How does a binder grip a helical surface where oily patches lie among charges? Covering the hydrophobic side chains releases water, but burying a charge without a partner is costly. That was the problem posed by a RiboL-PSP-HEPN domain-containing protein from Symbiobacterium thermophilum, and the binder facing it was a 120-residue nanobody. All structures and all shifts in binding described here came from computation, and none was checked by experiment.

Target sequence: MEACKRDHLRKLWLRAAVPILYAHWEGYIKLAAQAYLAYVASKGLRYCDLQFNFVAVARLGDIQQAARTKQAEKHVQLVESFIRFDTEQARIPTEGIIDTASNLNSEVLSNVLCTIGLPYDEYWRAKAVKIDRSLLGLRNGIAHGERREVTLDEYRELHELVIDCLEYMKRMVEAYCENRWYLRGSALDKRMA

Starting nanobody: EVQLAESGGGLVEPGGSLRLSCAASGRTSNIYQMGWGRQAPGKQRELVATISDSGRTDYVDSVKGRFTISRDNAKNTVYLQMNSLKPEDTAVYYCNAISFSPDRGTESSWGQGTQVTVSS

Here is the predicted structure of the unmutated complex.
């Protein structure tokens, strides 16, 4: 039964290939986001020049500390620190900032993009159903031991989805670096020369 | 800026075919993806077919196998061949372009729309 044995091996391979494809999806997005955050952090920019997401990242510890108290004085002090230190060089942490939760669905992706100041645009909205239902749905089903068969055509579609999304992420990050779109709008206007 | 001009909409019977065209002009060199969205009455606009600058296509399930997107890079034009049309395909169809503009950042541009009506 050579044909039956080969069919079983193909089915096993396709089931293993989906989690591997997911790992490339999550790994590349995390790496690209971390690299962009580190790139911006290296620029030595002032808080007032940066897009607000980078200020939020840099002040995350202060935000969390103020949130743990009901003391209005601590909340006022936080707001004053944002205003008074706006002209200081930003200290943007890069370690432990990007979290994909081992479950990089469209909602988690939106948060990762927001964290690094990239838009969750029409491109990503159009991919959301396939990311959530097809890529993550199959990975999660396989991880929970479901006996769902993965066809070659389904795998090819997932592979094309992932490759296209990773290329878009790469192009987005490259464009944001090249054009300095990590700068706040008024700072972007001044750099037109 | 990218300007988009659609054509080819109309009235067609169920099972019929239409071909939509969209010509892009302006700063077309930074276009990453072109596509077609549609907005049915009372619904939100959704992208249904896309084609990247490398030729990779993507379709929503409701049109896969019936719609074919293609691109003529020399003319900066995309086409949507719509076959086996159903009443559910009735909508205003909009051309879309996603681009990375040096002056404007990431841009999603939409055309004026062309009506497609599928009814007997």
């Amino acid at each position: 039964m050579e044909a039956c044995k080969r069919d079983h091996l193909r089915k096993l391979w396709l089931r293993a290939a989906v989690p591997i494809l997911y790992a490339h999806w999550e790994g590349y997005i995390k790496l690209a986001a971390q690299a962009y955050l580190a790139y911006v952090a290296s620029k030595g920019l002032r808080y007032c020049d940066l897009q607000f997401n980078f200020v939020a990242v840099a002040r995350l510890g202060d935000i969390q500390q103020a949130a743990r108290t009901k003391q209005a004085e601590k909340h006022v002090q936080l707001v004053e620190s944002f205003i008074r230190f706006d002209t200081e060089q930003a200290r943007i942490p890069t370690e432990g900032i990007i979290d994909t939760a081992s479950n990089l669905n469209s909602e988690v992706l939106s948060n990762v993009l927001c964290t690094i100041g990239l838009p969750y645009d029409e491109y990503w909205r159009a991919k959301a159903v396939k990311i959530d239902r097809s890529l993550l749905g199959l990975r999660n089903g396989i991880a929970h031991g479901e006996r769902r068969e993965v066809t070659l055509d389904e795998y090819r579609e997932l592979h094309e989805l992932v490759i296209d999304c990773l290329e878009y992420m790469k192009r987005m990050v490259e464009a944001y670096c090249e054009n300095r779109w990590y700068l706040r709008g008024s700072a972007l206007d001044k750099r037109m020369a | 800026e990218v300007q988009l001009a659609e054509s080819g909409g109309g009235l067609v019977e169920p099972g019929g075919s239409l071909r939509l065209s969209c010509a892009a002009s302006g700063r077309t060199s930074n276009i990453y993806q072109m596509g077609w969205g549609r907005q049915a009455p009372g619904k939100q606009r959704e992208l249904v077919a896309t084609i990247s600058d490398s030729g990779r296509t993507d379709y929503v399930d409701s049109v896969k196998g019936r719609f074919t997107i293609s691109r003529d890079n020399a003319k900066n034009t995309v086409y949507l061949q719509m076959n086996s049309l159903k009443p559910e395909d009735t909508a205003v169809y909009y051309c879309n372009a996603i681009s990375f503009s040096p002056d404007r950042g990431t841009e999603s541009s939409w055309g004026q729309g062309t009506q497609v009506t599928v009814s007997s």

Residues are numbered sequentially along each chain, without an antibody numbering scheme. In the starting model, the nanobody's CDR1 and CDR3 loops covered the target's Tyr123 and Tyr168, while CDR2 met the charged Lys127, Lys130, Asp164 and Arg171. Each mutant was compared with its parent, the best design up to that point.

## Serine 101 to aspartate

The first mutation, serine 101 to aspartate, fell in CDR3, where the serine only grazed the target's Trp181. Predicted binding was unchanged, and the parent was kept. The aspartate was just as peripheral, which probably explained the tolerance, although the binder's Thr106 lost its contact with the target's Pro119.

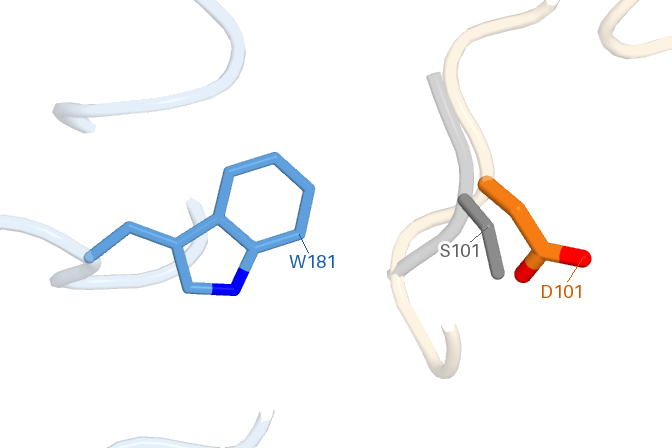
Serine 101 to aspartate beside Trp181, with the old side chain in gray, the new one in orange and target residues in blue. Only one of the repeated predictions is pictured each time, with dashes for its possible hydrogen bonds; the description keeps to bonds found in a majority of the models.

## Phenylalanine 100 to tryptophan

Next door, phenylalanine 100 to tryptophan enlarged a ring that rested against the target's Tyr168, Arg171, Met172 and Ala175. Computed binding went down sharply, and the mutation was dropped. No reliable pose emerged, so we can only infer that the bulkier indole did not fit.

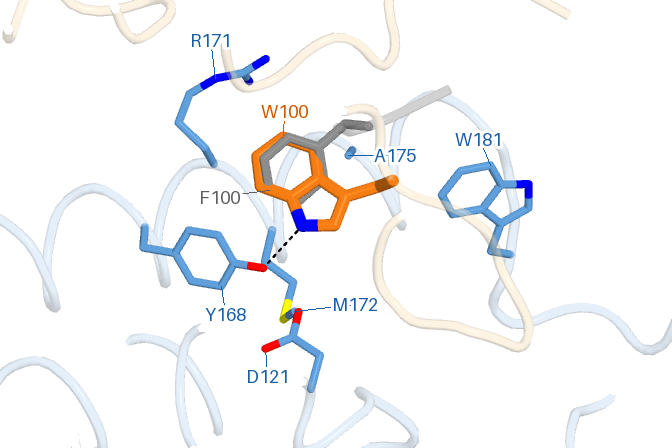
Phenylalanine 100 to tryptophan, with the target's Tyr168, Arg171, Met172, Ala175 and Trp181.

## Proline 102 to arginine

Proline 102 to arginine altered a CDR3 residue that lightly brushed the target's Asn179 and Trp181. The mutation was predicted to be harmless, but was not retained. A backbone hydrogen bond to Trp181 appeared, while the new charge found no partner.

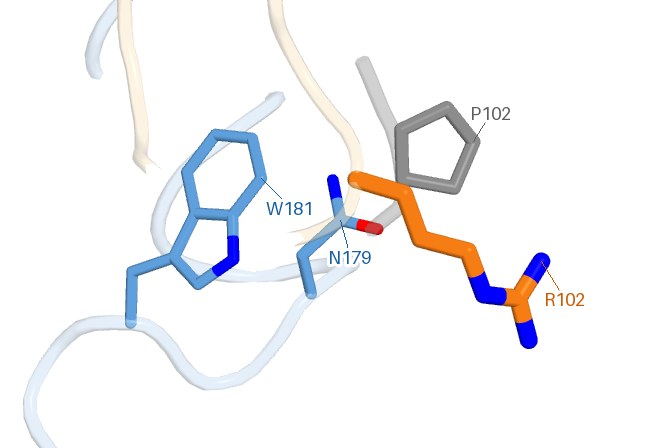
Proline 102 to arginine, near the target's Asn179 and Trp181.

## Proline 102 to leucine

Proline 102 to leucine put a hydrophobic side chain at that same lightly engaged spot. Predicted binding again held steady, so the proline stayed. Leucine made the same backbone bond to the target's Trp181 as arginine had, suggesting that the side chain mattered little here.

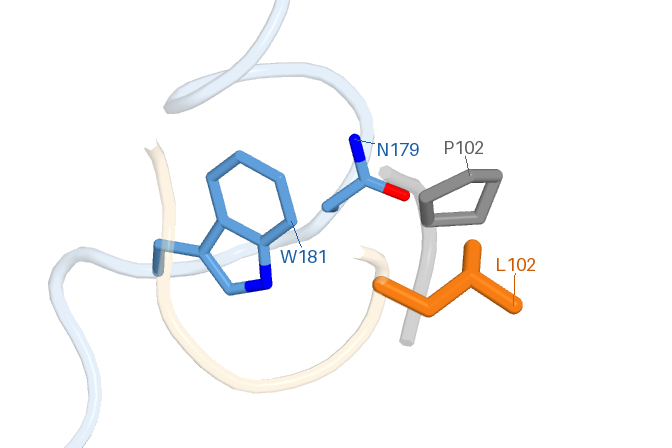
Proline 102 to leucine, near the target's Asn179 and Trp181.

## Threonine 106 to proline

Farther along CDR3, threonine 106 to proline replaced a residue that leaned on the target's Pro119. Predicted binding was improved, and this mutant became the parent. The proline nestled against the target's Tyr176, Trp181 and Leu188, with a backbone hydrogen bond to Arg191. Its nonpolar ring probably suited that hydrophobic cluster, and may also have steadied the loop.

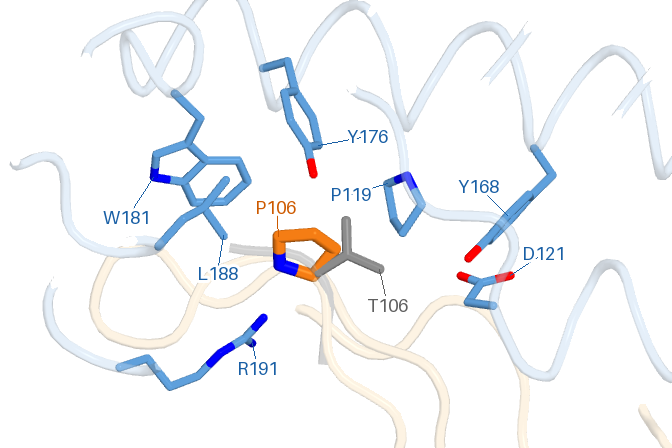
Threonine 106 to proline, among the target's Pro119, Tyr176, Trp181, Leu188 and Arg191.

## Tyrosine 32 to valine

In CDR1, tyrosine 32 to valine removed a ring that touched the target's Tyr123, Glu167, Tyr168 and Arg171, along with hydrogen bonds to Asp164 and its backbone. Computed binding went up, and the valine was carried forward.

Valine reached only Tyr168 and Arg171, while the binder's Arg56 gained a salt bridge to Glu167. Perhaps the tyrosine's hydrogen bonds had not repaid the cost of taking its hydroxyl out of water, but the contacts alone did not settle this.

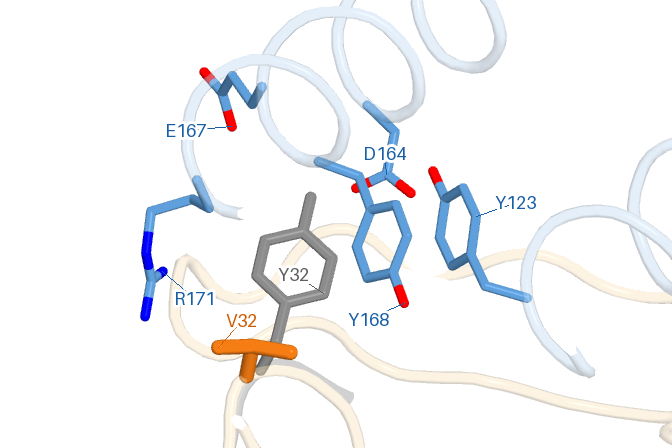
Tyrosine 32 to valine, with the target's Tyr123, Asp164, Glu167, Tyr168 and Arg171.

## Arginine 56 to glutamine

Arginine 56 to glutamine neutralized a CDR2 residue that formed salt bridges with the target's Glu160 and Glu167 and lay against Asp164. This was predicted to be very harmful, and the arginine stayed.

Glutamine touched only the target's Leu161. Contacts shifted elsewhere too: the binder's Gln33, Asp61 and Pro102 gained polar interactions, while Tyr59 and Pro106 each lost a contact. The likeliest cause of the drop was the missing positive charge opposite three acidic residues.

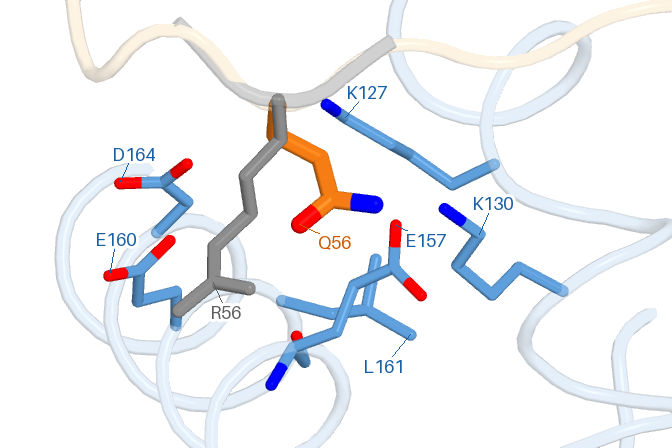
Arginine 56 to glutamine, with the parent laid onto the new pose, near the target's Glu157, Glu160, Leu161 and Asp164.

## Aspartate 58 to phenylalanine

Also in CDR2, aspartate 58 to phenylalanine gave up salt bridges to the target's Lys127 and Lys130. The mutation was predicted to be helpful, and it joined Pro106 and Val32 in the parent.

The ring settled against the target's Ala126, Leu161 and both lysines. A lysine has a long hydrocarbon stem, and covering these stems may have been worth more than pairing with their tips. The lysines also found new partners in the binder, Lys127 in Gln33 and Lys130 in Asp61. Lys130 did, however, lose its bond to the binder's Tyr59 backbone and come close to the like-charged Lys64.

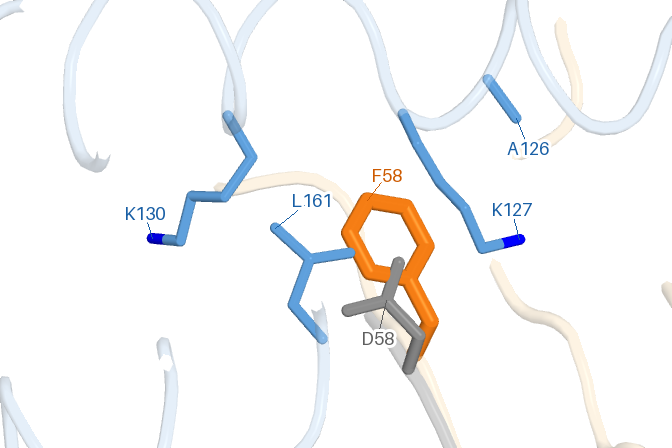
Aspartate 58 to phenylalanine, with the target's Ala126, Lys127, Lys130 and Leu161.

## Proline 106 to aspartate

Proline 106 to aspartate introduced a charge where the binder met the target's Tyr176, Trp181, Leu188 and Arg191. Predicted binding was greatly reduced, and the proline remained. The mutant could not be placed with confidence. Plausibly, a carboxylate was too costly to bury in that cluster, and the loop also lost the proline's restraint.

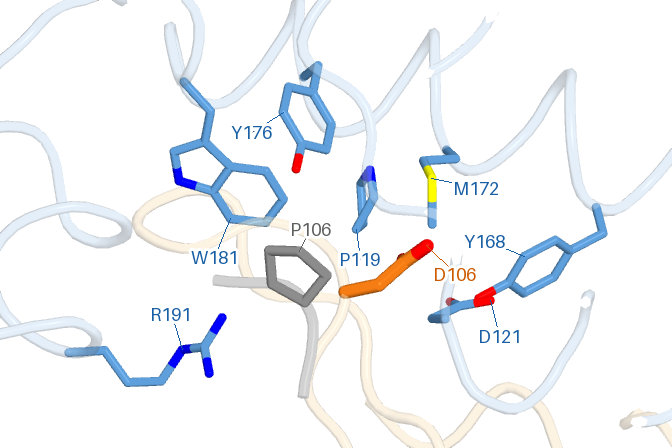
Proline 106 to aspartate, with the mutant laid onto the parent's pose, near the target's Tyr176, Trp181 and Arg191.

## Valine 32 to alanine

Valine 32 to alanine trimmed the binder's contact with the target's Tyr168 and Arg171. Computed binding stayed level, and valine was kept. Alanine touched only Tyr168, but small gains elsewhere may have compensated: the binder's Ser52 and Ser54 hydrogen-bonded to Asp164 and Glu167, and Phe100 reached Trp181.

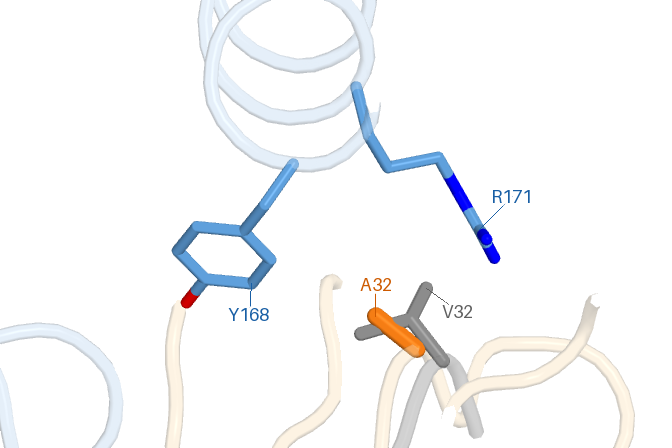
Valine 32 to alanine, beside the target's Tyr168 and Arg171.

## Glutamine 33 to isoleucine

Glutamine 33 to isoleucine changed a CDR1 residue that sat against the target's Tyr123 and hydrogen-bonded to Lys127. It was predicted to be harmless, though it earned no place in the parent. Isoleucine touched both Tyr123 and Tyr168, apparently trading the hydrogen bond for nonpolar contact of similar value.

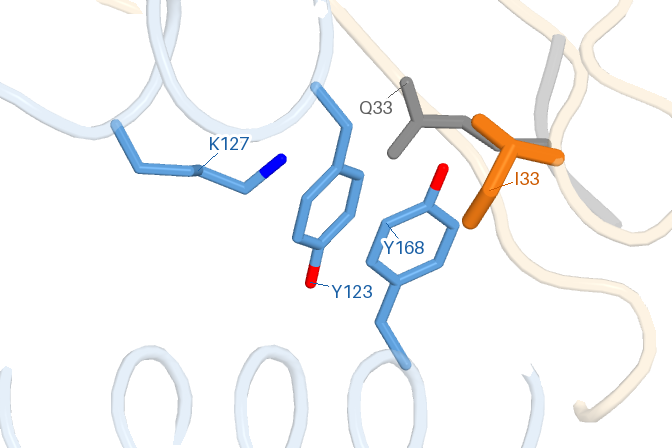
Glutamine 33 to isoleucine, with the target's Tyr123, Lys127 and Tyr168.

## Glutamate 107 to arginine

Glutamate 107 to arginine reversed a CDR3 charge that only skimmed the target's Arg191. Predicted binding was essentially unchanged, and the parent stood. The arginine was equally marginal, so either charge probably remained mostly in water.

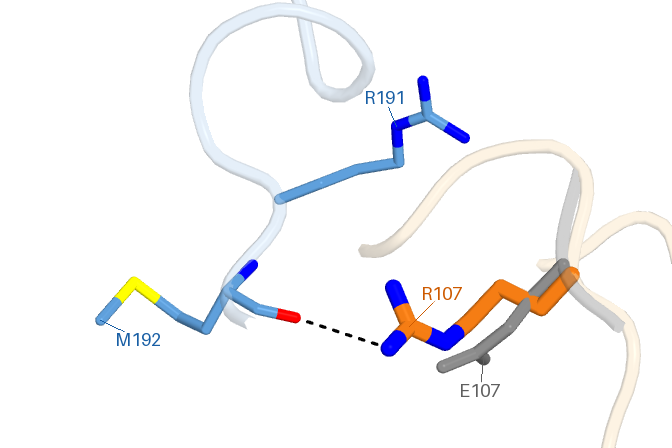
Glutamate 107 to arginine, near the target's Arg191 and Met192.

## Phenylalanine 100 to valine

Phenylalanine 100 to valine shrank the binder side chain lying on the target's Tyr168, Arg171, Met172 and Ala175. Computed binding went neither up nor down, and phenylalanine was retained. Valine exchanged those contacts for one with Trp181, while the binder's Pro106 picked up Met172. Set beside the tryptophan mutant, this suggested that the position tolerated shrinking better than growth.

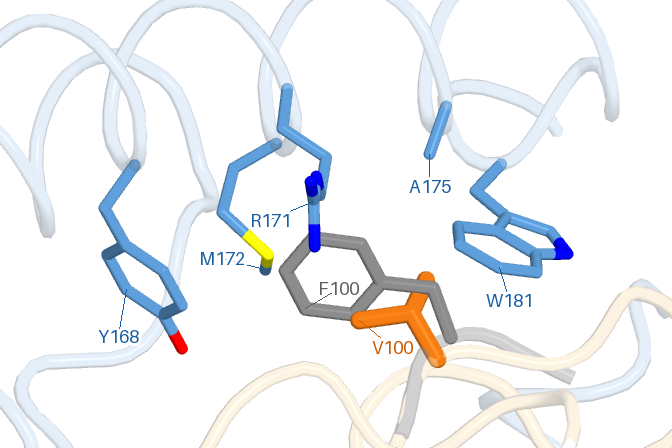
Valine replacing phenylalanine 100, with the target's Tyr168, Arg171, Met172, Ala175 and Trp181.

## Valine 32 to phenylalanine

Valine 32 to phenylalanine restored a ring where the binder touched the target's Tyr168 and Arg171. The mutation was predicted to be neutral, and valine stayed. The ring added contacts with Tyr123, Asp164 and Glu167, much like the original tyrosine. Since alanine, valine and phenylalanine fared alike, tyrosine's drawback was more likely its hydroxyl than its size, although it had been compared in an earlier parent.

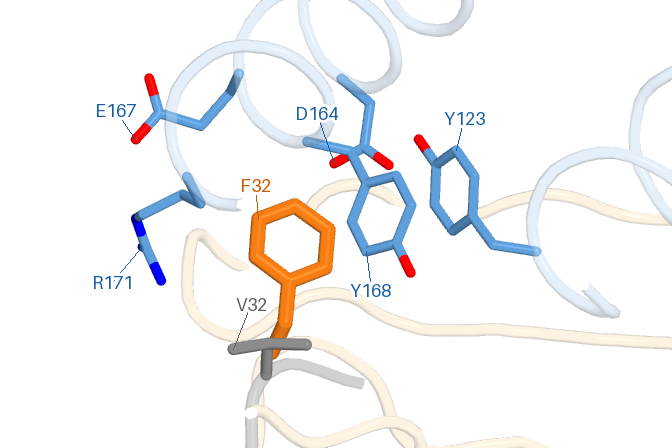
Valine 32 to phenylalanine, with the target's Tyr123, Asp164, Glu167, Tyr168 and Arg171.

## Serine 101 to arginine

Serine 101 to arginine placed a positive charge at the CDR3 position that just brushed the target's Trp181. Predicted binding was unchanged, and the serine was kept. Arginine hardly engaged the target either, though the binder's Pro106 slipped off Leu188. With both charges tolerated, this side chain probably faced solvent.

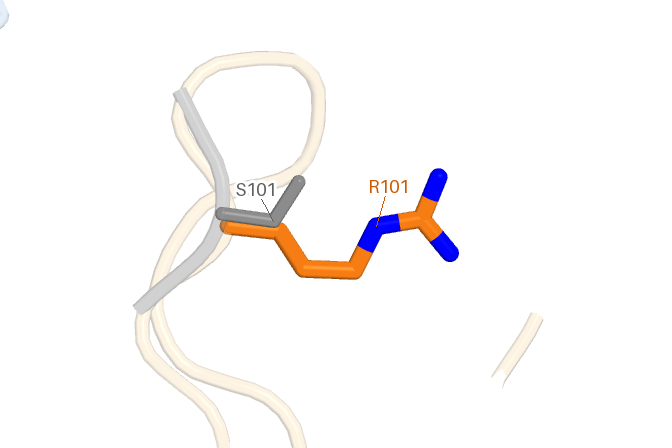
Serine 101 to arginine, with no target residue close enough to be drawn.

## What this target wants

The best design carried three mutations: threonine 106 to proline, tyrosine 32 to valine and aspartate 58 to phenylalanine. Its predicted binding was greatly improved over the start, and its interface was modelled with confidence.

Final nanobody: EVQLAESGGGLVEPGGSLRLSCAASGRTSNIVQMGWGRQAPGKQRELVATISDSGRTFYVDSVKGRFTISRDNAKNTVYLQMNSLKPEDTAVYYCNAISFSPDRGPESSWGQGTQVTVSS

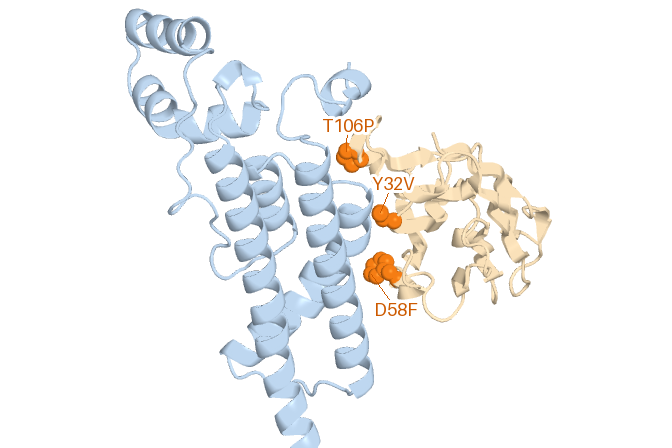
The final complex, with the target in pale blue, the binder in pale orange and the mutated side chains as orange spheres.

The predictions favored nonpolar side chains at three binder positions: proline at 106 against the target's Tyr176, Trp181 and Leu188; phenylalanine at 58 across Ala126, Leu161 and the two lysines; and a hydrophobic residue, small or large, at 32 beside Tyr168. They also favored keeping the positive charge of Arg56 opposite the acidic patch around the target's Glu160 and Asp164.

The binder's Ile98 on the target's two central tyrosines and its Asp53 paired with Arg171 also contributed contacts, but were never varied. Position 100 accepted phenylalanine or valine, position 33 accepted glutamine or isoleucine, and the peripheral positions 101, 102 and 107 made little difference.

Above all, the predictions argued against tryptophan at 100, aspartate at 106 and removing the charge at 56. Salt bridges had to be judged one at a time: giving them up was predicted to be very harmful at 56, yet helpful at 58, where a ring could cover the surface beneath them.